# Fitting a helical minibinder to an acidic PepSY-like surface

How do you grip a surface crowded with carboxylates? Lysine and arginine can form salt bridges with them, but burying any charge means stripping away water, and flexible side chains pay for being held still. This site poses that problem across its acidic strands and loops, with a leucine-rich helical stretch alongside.

The target is a putative beta-lactamase-inhibitor-like PepSY-like domain-containing protein from Cytophagales, possibly a single domain of it.

Target sequence: MKTVRFVLSGLLIWGLTACDQEKNVTPEALPQNAQNFIRTHFPQETILQVVKERDGLTTGFDVILSNGFDLDFTKSGECTQVDGKDQAIPDAVINPEKIRTYVQTNFSQQTIVSWEKNENDRDRYSIELSNGLDLNFDKNGDFLRVDD

The binder is a 78-residue minibinder with two helices joined by a loop.

Starting design: DPPDEDDEDEFLIFILETLIAQVKFQLEILERMYKIVKKAGSSPRVRIIRKKLRRMIQFLYRILRILRRMLRIVRRRQ

Predicted complex (target, then binder):
């Protein structure tokens, strides 16, 4: 028991140092569906930077747009984060639709400034509102709780 | 006593369950750190740390899925 925990803790530390490789790439390195996503939802923005993230078994892309928005994509081109900082993000990037409906009903004076899809099955989606509240939703888009 | 393969499977199940528990424990820690770092601001250094934590969480979830698949395979041989 203790030996296995020590080995896994050592693996985490080595994972932080050994798998940390990033490189700037051109926008053409993005999967076509990620390029289409940006063109569809951010037609007035240009891509300032694309960073390809490598972590051994997982590859992804970080994108910075001309308006300062920060986007994450998987290696297959699925968008998993839209961070507008303190600015509202487009409604169409916020999925599932039930999340938007919940905010419109229960937080009608707020805008959504960040959305992400998590690997955690319990808290599959997280958003941040313009007032700084973080809301968590399950895989079906049903509301779970507000984080403090 | 000839059933050494059953003993190997029971030991393998124990190892896999232990590894799964440890990976889940590390994920809890990393997800808590990620929440903290998300609220720490938008400086270039904070962004780098946030992205690295997010990638590490993604990596560990892939490991967890592999371990769970291996466990299902061994259990089906029972």
């Amino acid at each position: 028991m203790k030996t296995v925990r020590f080995v896994l803790s050592g693996l985490l530390i080595w994972g932080l140092t050994a798998c940390d490789q990033e490189k700037n790439v051109t926008p053409e390195a993005l999967p076509q569906n990620a390029q289409n996503f940006i063109r569809t939802h951010f037609p007035q923005e240009t891509i300032l930077q694309v960073v390809k993230e490598r972590d051994g078994l997982t590859t992804g892309f970080d994108v910075i747009l001309s308006n300062g928005f920060d986007l994450d994509f998987t290696k297959s081109g699925e968008c998993t984060q839209v961070d507008g900082k303190d600015q509202a993000i487009p409604d169409a990037v916020i999925n599932p639709e039930k999340i938007r409906t919940y905010v419109q009903t229960n937080f009608s004076q707020q805008t959504i400034v960040s959305w992400e899809k998590n690997e955690n099955d319990r808290d599959r989606y997280s958003i941040e509102l313009s007032n700084g509240l973080d809301l968590n939703f399950d895989k079906n888009g049903d509301f779970l709780r507000v984080d403090d | 006593d000839p059933p050494d393969e059953d003993d190997e499977d029971e030991f393998l199940i124990f190892i896999l369950e232990t590894l799964i528990a440890q990976v889940k424990f590390q994920l809890e820690i990393l997800e808590r750190m990620y929440k903290i770092v998300k609220k720490a601001g938008s400086s270039p250094r904070v962004r780098i740390i946030r992205k690295k934590l997010r990638r590490m969480i993604q990596f560990l979830y892939r490991i967890l899925r592999i371990l769970r698949r291996m466990l299902r395979i061994v259990r089906r041989r029972q």

All structures and binding changes here are a computer model's predictions, not observations. Each mutant is built on, and compared with, the best design so far. Mutations always refer to the binder.

## 1. K38A and S42L

The K38A and S42L mutations are predicted to compromise affinity severely. Binder Lys38, in helix 1, forms a salt bridge with target Glu116, while Ser42, in the loop, has no lasting partner. Alanine cannot keep that bridge, but the mutant's placement is too uncertain to assign blame. Both are dropped.

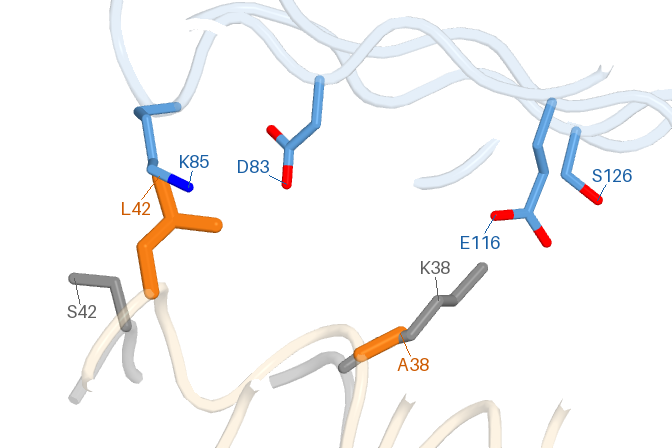
K38A and S42L overlaid on the earlier design's position near target Asp83, Lys85 and Glu116, with old side chains gray, new ones orange and target residues blue. Dashes in these pictures mark polar contacts in a single prediction; only those that persist from model to model count as bonds in the text.

## 2. K35H, K51H and Q58Y

Swapping in K35H, K51H and Q58Y should leave a weaker predicted binder, so none is kept. Binder Lys35 pairs with target Asp147. In helix 2, Gln58 rests on target Glu119, and Lys51 bridges target Asp62, Asp70 and Asp72. No reliable complex emerges, but short, mostly neutral histidine is plausibly a poor partner for that acidic cluster.

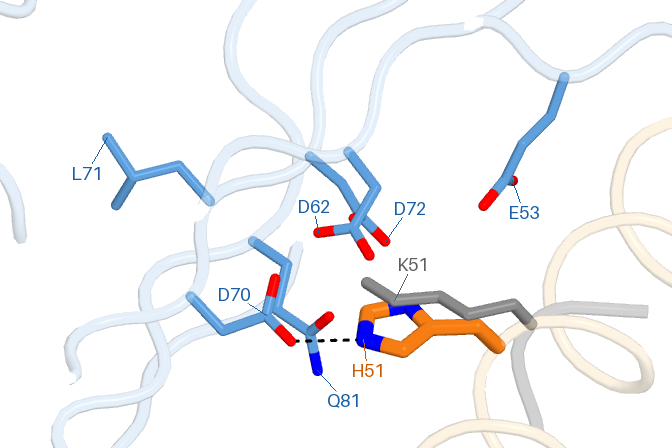
K51H with target Asp62, Asp70, Asp72 and Gln81.

## 3. L30Q and K35Y

Note that L30Q with K35Y is expected to weaken the complex. Binder Leu30, in helix 1, has no regular target contact, so glutamine there may affect the binder's own packing. Tyrosine cannot reproduce Lys35's salt bridge to target Asp147. The new contacts are uncertain, and the starting design stays.

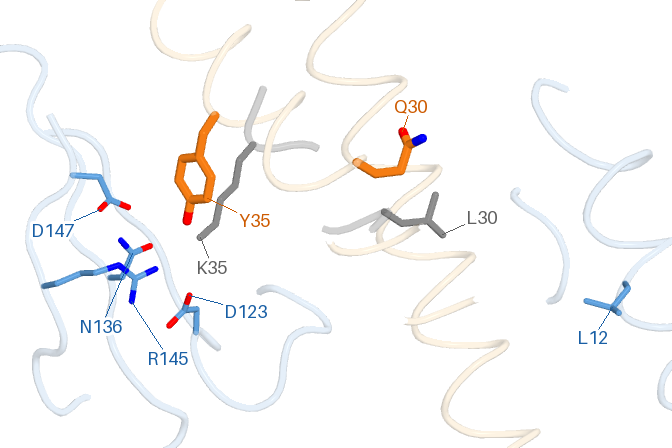
K35Y and L30Q with target Leu12, Arg145 and Asp147.

## 4. K39H and I66M

The K39H, I66M mutant is predicted to bind about as tightly as the best design so far. In helix 1, Lys39's salt bridge to target Asp134 becomes a histidine hydrogen bond, and packing on target Glu128 replaces a bond to target Gly132's backbone. These exchanges may roughly cancel. In helix 2, Ile66 only grazes target Leu57, and methionine finds no partner. Neither is adopted.

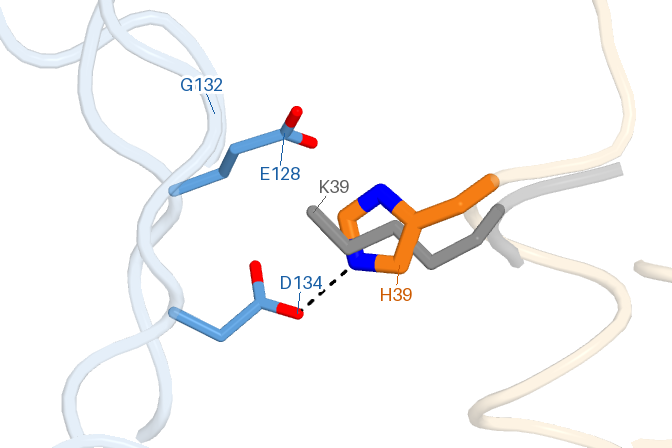
K39H with target Glu128, Gly132 and Asp134.

## 5. T18R, R50Q and R54H

With T18R, R50Q and R54H, predicted affinity is far lower. Binder Thr18 has no stable contact, and Arg50 sits near the like charge of target Lys85. Arg54, in helix 2, bridges target Asp72 and Glu116 and hydrogen-bonds to target Thr80 and the Lys117 backbone. Losing its reach is a likely cause, though the mutant cannot be placed reliably. All are discarded.

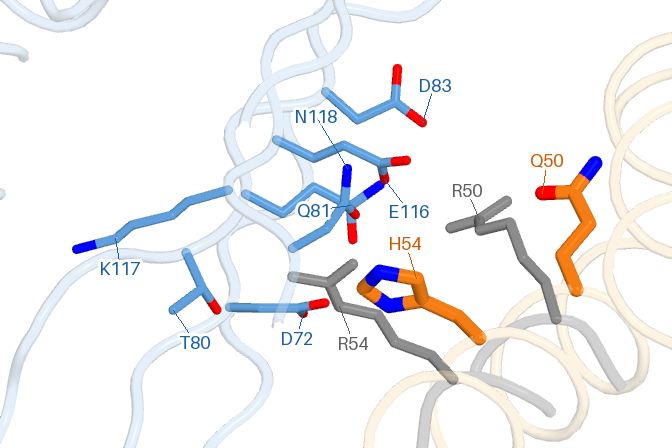
R54H and R50Q with target Asp72, Thr80, Asp83 and Glu116.

## 6. Q22L, L30I and Y61G

If Q22L, L30I and Y61G are introduced, binding is predicted to weaken. Binder Leu22, in helix 1, packs against target Leu8, which glutamine only brushed, and position 30 remains uninvolved. In helix 2, however, Tyr61's ring lay on target Glu119 and Asn120, whereas glycine hardly reaches Glu119. Glycine also destabilizes helices, so it probably outweighs the new hydrophobic contact. None is kept.

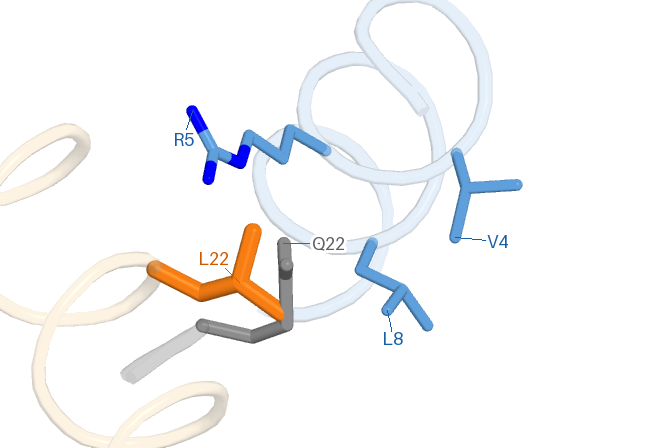
Q22L with target Val4, Arg5 and Leu8.

## 7. Y34H and R54N

The Y34H and R54N mutations compromise predicted affinity. Binder Tyr34, in helix 1, packs against and hydrogen-bonds to target Glu116; histidine loses both interactions. Asn54 retains only a hydrogen bond to that glutamate from arginine's broad network. Both side chains seem too short to cover these strands, and the starting design stands.

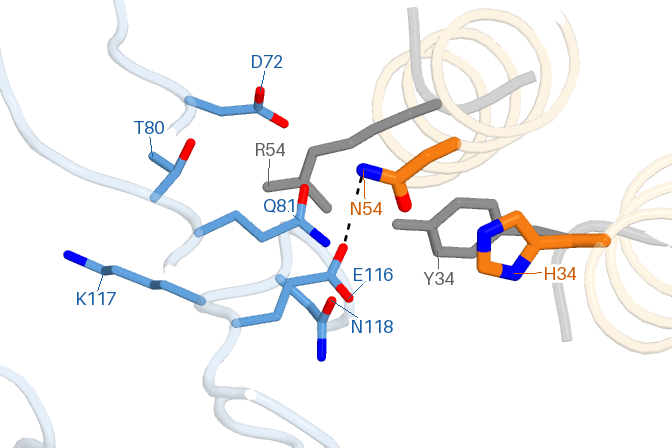
R54N and Y34H with target Asp72, Thr80 and Glu116.

## 8. R54W and Q58N

Swapping in R54W and Q58N yields a stronger predicted binder. Binder Trp54 gives up arginine's salt bridges but lies across target Asp72, Thr80, Gln81 and Glu116, hydrogen-bonding to target Asn118. Binder Asn58 still packs on target Glu119 and adds a hydrogen bond to its backbone.

A broad, rigid ring can cover the carbon-rich parts of polar side chains, which may repay the lost ion pairs, including binder Lys38's with target Glu116. The mutations share the credit, and this becomes the best design so far.

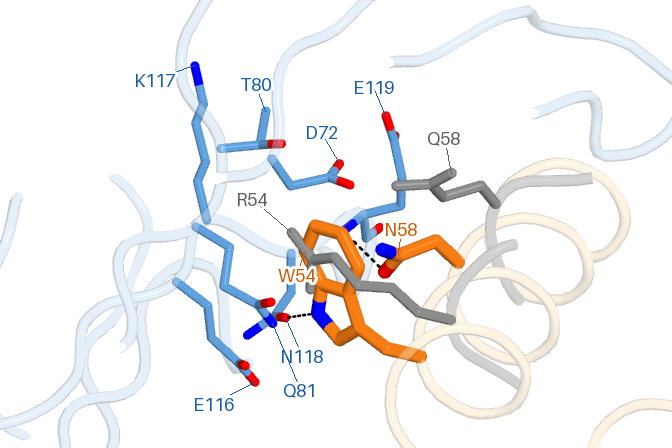
R54W and Q58N with target Asp72, Thr80, Gln81, Glu116, Asn118 and Glu119.

## 9. Y34L, W54E and R62L

Y34L, W54E and R62L together are expected to weaken the complex greatly. They remove both binder rings from target Glu116, along with the salt bridge from Arg62, in helix 2, to target Glu119. No dependable structure results, but Glu54 would presumably be repelled by target Asp72 and Glu116. All are dropped.

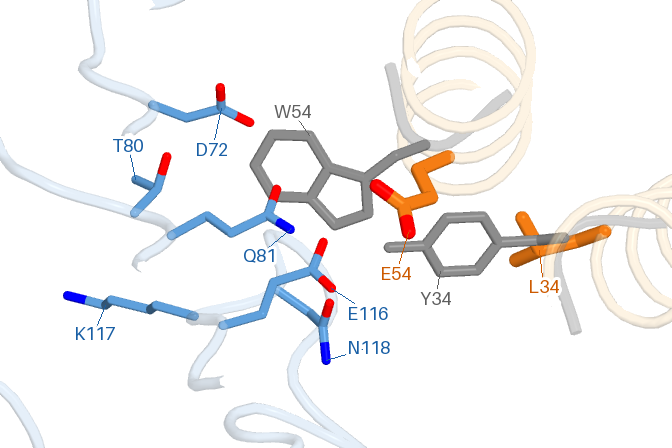
W54E and Y34L with target Asp72, Gln81 and Glu116.

## 10. R50A and N58D

The R50A, N58D mutant is predicted to bind far less tightly than the best design so far. Binder Arg50 now bridges target Asp70 and Asp83, which alanine cannot do. Aspartate keeps Asn58's shape but trades its hydrogen-bond donor for a negative charge beside target Glu119. Either could explain the loss, as the new arrangement is unresolved. Neither is retained.

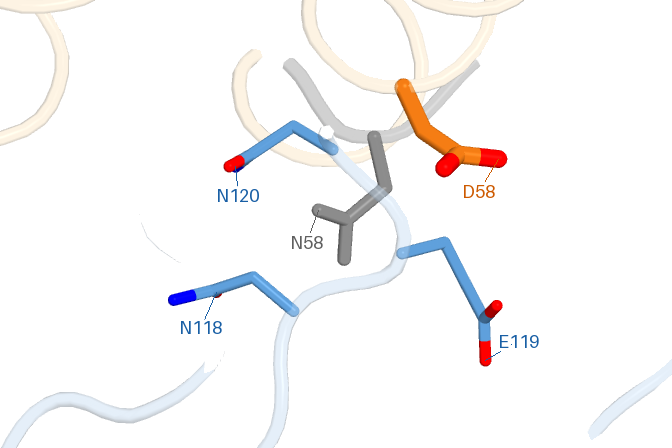
N58D with target Asn118, Glu119 and Asn120.

## 11. Y61Q and R62T

For the Y61Q, R62T mutant, computed affinity is much lower. Binder Tyr61 covers target Glu119 and Asn120, while Arg62 contacts target Thr58 and pairs with Glu119. Losing both a flat ring and a long cation probably releases this target loop, although the model offers no trustworthy complex. Both are discarded.

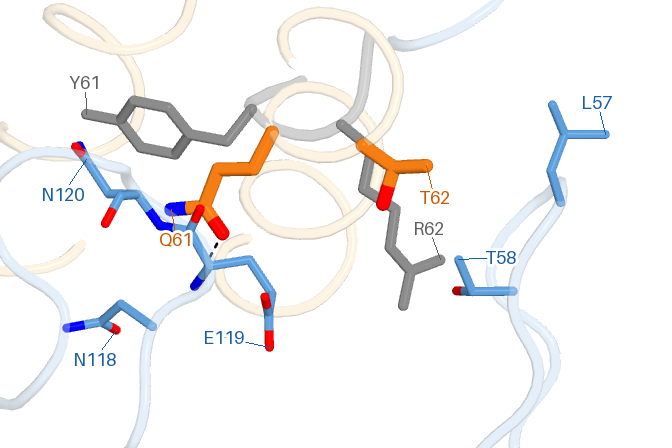
Y61Q and R62T with target Thr58, Glu119 and Asn120.

## 12. R47Y and M56R

If R47Y and M56R are introduced, binding is predicted to improve. In helix 2, Arg47 packed against target Ile64 and bridged target Asp70. Tyrosine instead hydrogen-bonds to target Asp70 and Asp83 and packs against both and target Lys85. A neutral ring may suit this patch of mixed charges. Binder Arg56 touches target Thr17 as methionine did, but its added charge could also help. Both are carried forward.

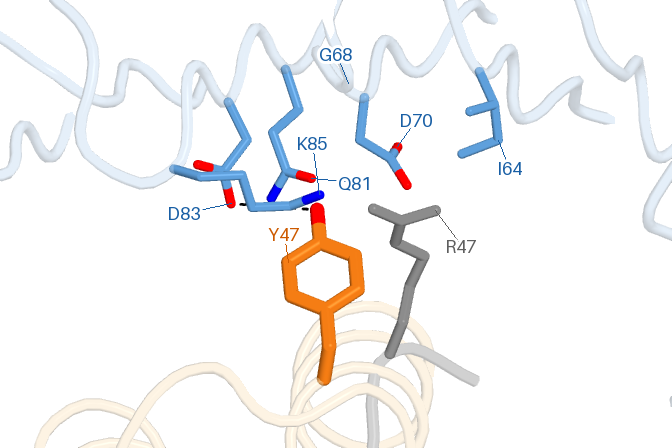
R47Y with target Ile64, Asp70, Asp83 and Lys85.

## 13. F11H and Q26W

The F11H and Q26W mutations leave predicted affinity about the same. Both lie in helix 1. Histidine loses Phe11's packing on target Arg5, while tryptophan settles against target Ile13, which glutamine scarcely reached. The changes may offset each other, or this region may matter little. The pair is not adopted.

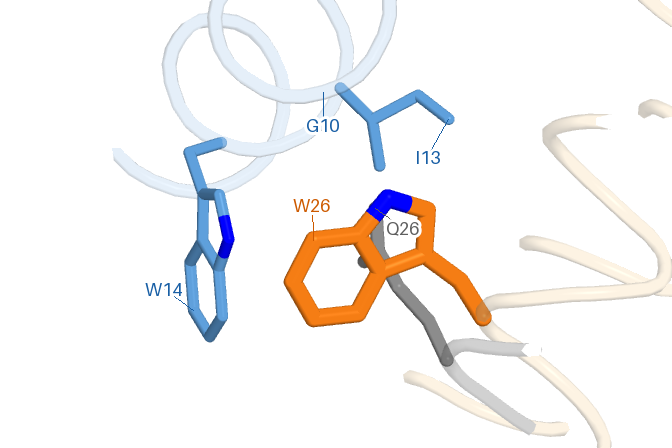
Q26W with target Gly10, Ile13 and Trp14.

## 14. F11H, S42K and Y61F

Swapping in F11H, S42K and Y61F gives a stronger predicted binder. Binder His11 again has no lasting contact, but Lys42 reaches from the loop to pack against target Asp86, where its charge may help. Binder Phe61 still covers target Glu119 and Asn120 without tyrosine's hydrogen bond, suggesting that the ring is what matters. Meanwhile, binder Tyr47 loses its hydrogen bonds, so the contacts explain the gain only partly. All three mutations enter the best design so far.

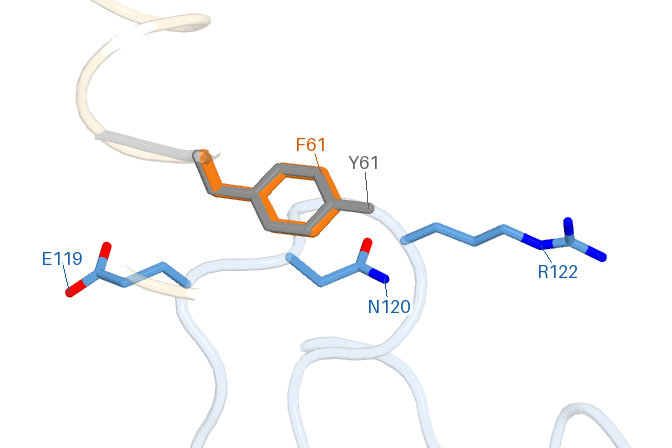
Y61F with target Glu119, Asn120 and Arg122.

## 15. K39R and R56I

Note that K39R with R56I is expected to weaken the complex. Binder Lys39 bridges target Asp134 and packs on target Asp148; arginine loses the bridge and only skims Asp148. Binder Ile56 gains packing on target Cys19, whereas arginine merely brushed target Leu16, but it removes a positive charge. Either loss may contribute, and neither mutation is kept.

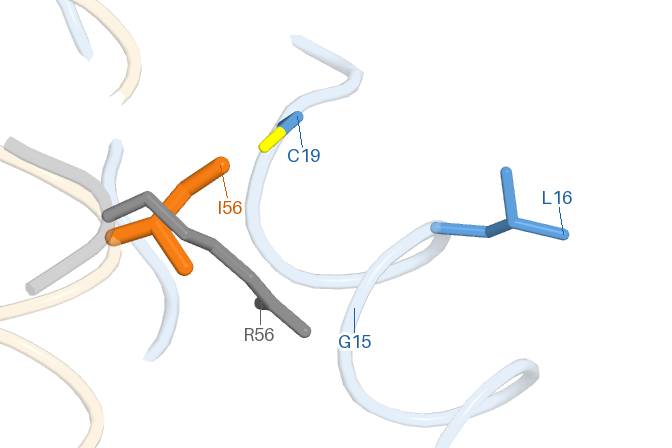
R56I with target Gly15, Leu16 and Cys19.

## 16. Y47F, R56I and N58S

The Y47F, R56I, N58S mutant is predicted to bind far less tightly than the best design so far. Phenylalanine keeps the ring that binder Tyr47 lays on target Asp83 and Lys85, isoleucine again removes Arg56's charge, and serine may fall short of Asn58's hold on target Glu119's backbone. Without a reliable structure, the cause remains open. All are dropped.

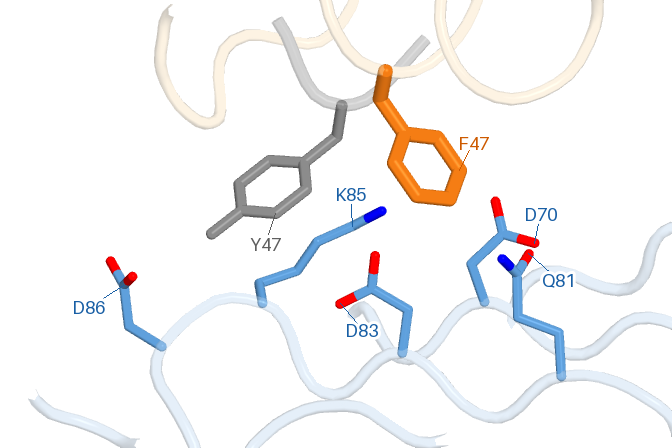
Y47F with target Asp70, Asp83 and Lys85.

## 17. K42D and N58D

With K42D and N58D, predicted affinity is far lower. Binder Lys42 lies against target Asp86 and Asn58 against target Glu119, so each mutation would put acid beside acid. Repulsion is the natural inference, though the mutant's placement is doubtful. Both are discarded.

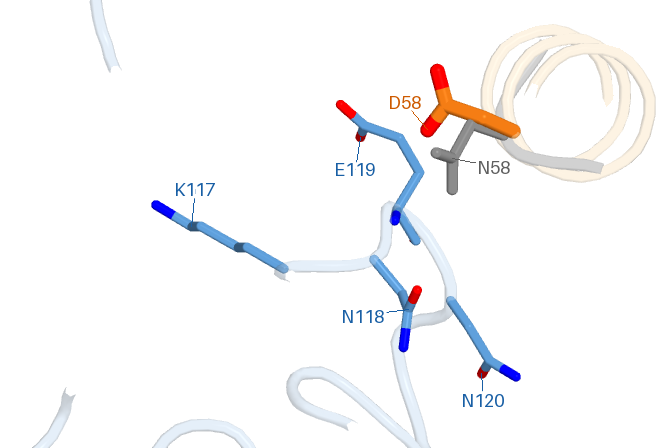
N58D overlaid on the earlier design's position near target Asn118, Glu119 and Asn120.

## 18. K52N and W54N

If K52N and W54N are introduced, binding is predicted to weaken sharply. Binder Lys52, in helix 2, pairs with target Glu22, and Trp54 spans the strands from target Asp72 to Asn118. The new contacts are unresolved, but asparagine supplies neither the charge nor the breadth, consistent with mutant 7. Neither is retained.

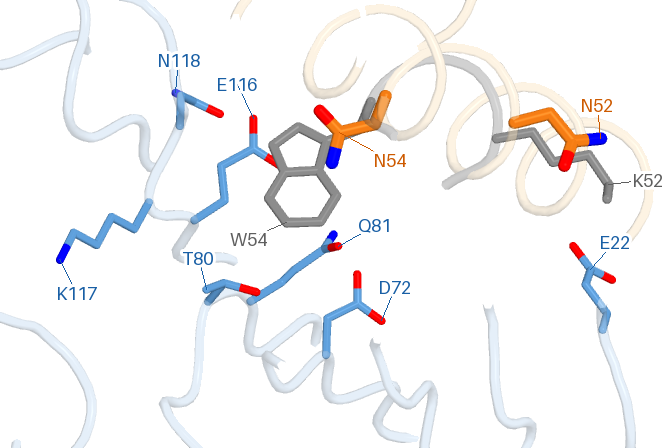
W54N and K52N with target Glu22, Asp72, Glu116 and Asn118.

## 19. K51Q, K52P and R56I

The K51Q, K52P and R56I mutations are predicted to compromise affinity severely. They strip positive charge from helix 2, including Lys51's link to target Asp62, Asp70 and Asp72 and Lys52's to target Glu22. Proline may also kink the helix. No credible complex is modelled to separate these effects, and all are dropped.

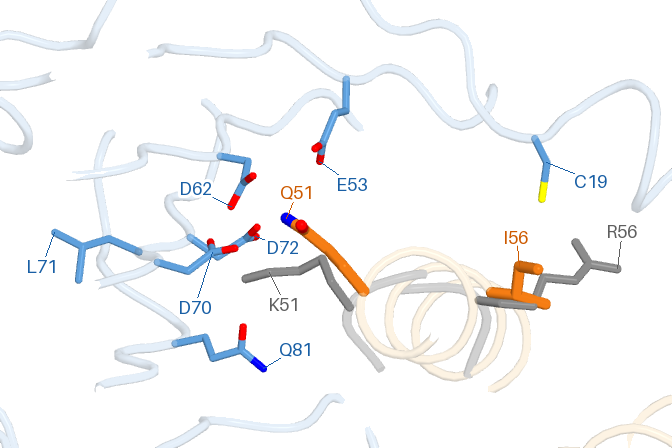
K51Q and R56I overlaid on the earlier design's position near target Cys19, Asp62, Asp70 and Asp72.

## What this target wants from a binder

Mutant 14 is the best overall, carrying F11H, S42K, R47Y, R54W, M56R, Q58N and Y61F. It is predicted to bind far better than the starting design, with a confidently modelled interface.

Final design: DPPDEDDEDEHLIFILETLIAQVKFQLEILERMYKIVKKAGKSPRVYIIRKKLWRRINFLFRILRILRRMLRIVRRRQ

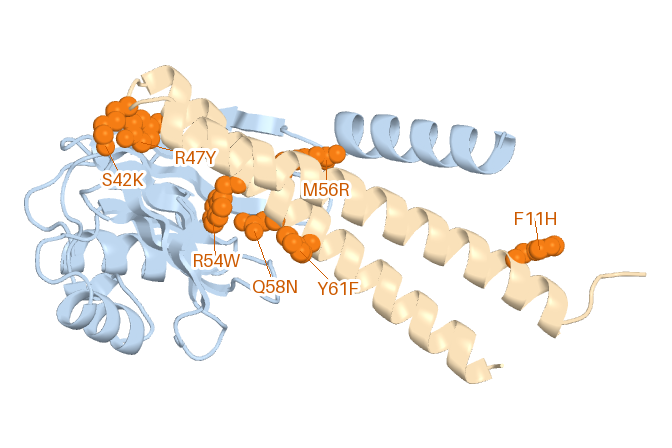
The final complex, with the target pale blue, the binder pale orange and side chains that differ from the start as orange spheres.

The predictions favor aromatic rings set among positive charges, mostly on helix 2. Binder Trp54 covers the strands around target Asp72 and Glu116, with Tyr34 alongside. Binder Tyr47 lies on target Asp83 and Lys85, and Phe61 on target Glu119 and Asn120. At binder position 58, asparagine's small, neutral amide suits the backbone of target Glu119.

Around these, the model favors long cations. Binder Lys51 and Arg55 serve the cluster around target Asp62 and Asp72, Arg50 pairs with target Asp83 and Glu128, and Lys52 with target Glu22. Binder Arg62 and Arg65 hold target Glu119, while lysines 35, 38, 39 and 42 face target Asp147, Asp134 and Asp86.

The predictions disfavor acids facing the target's carboxylates, smaller side chains at binder positions 34, 54 and 61, wholesale removal of positive charge, and glycine or proline within helix 2. Because every mutant combines mutations, these preferences are inferred from patterns, with no single substitution tested alone.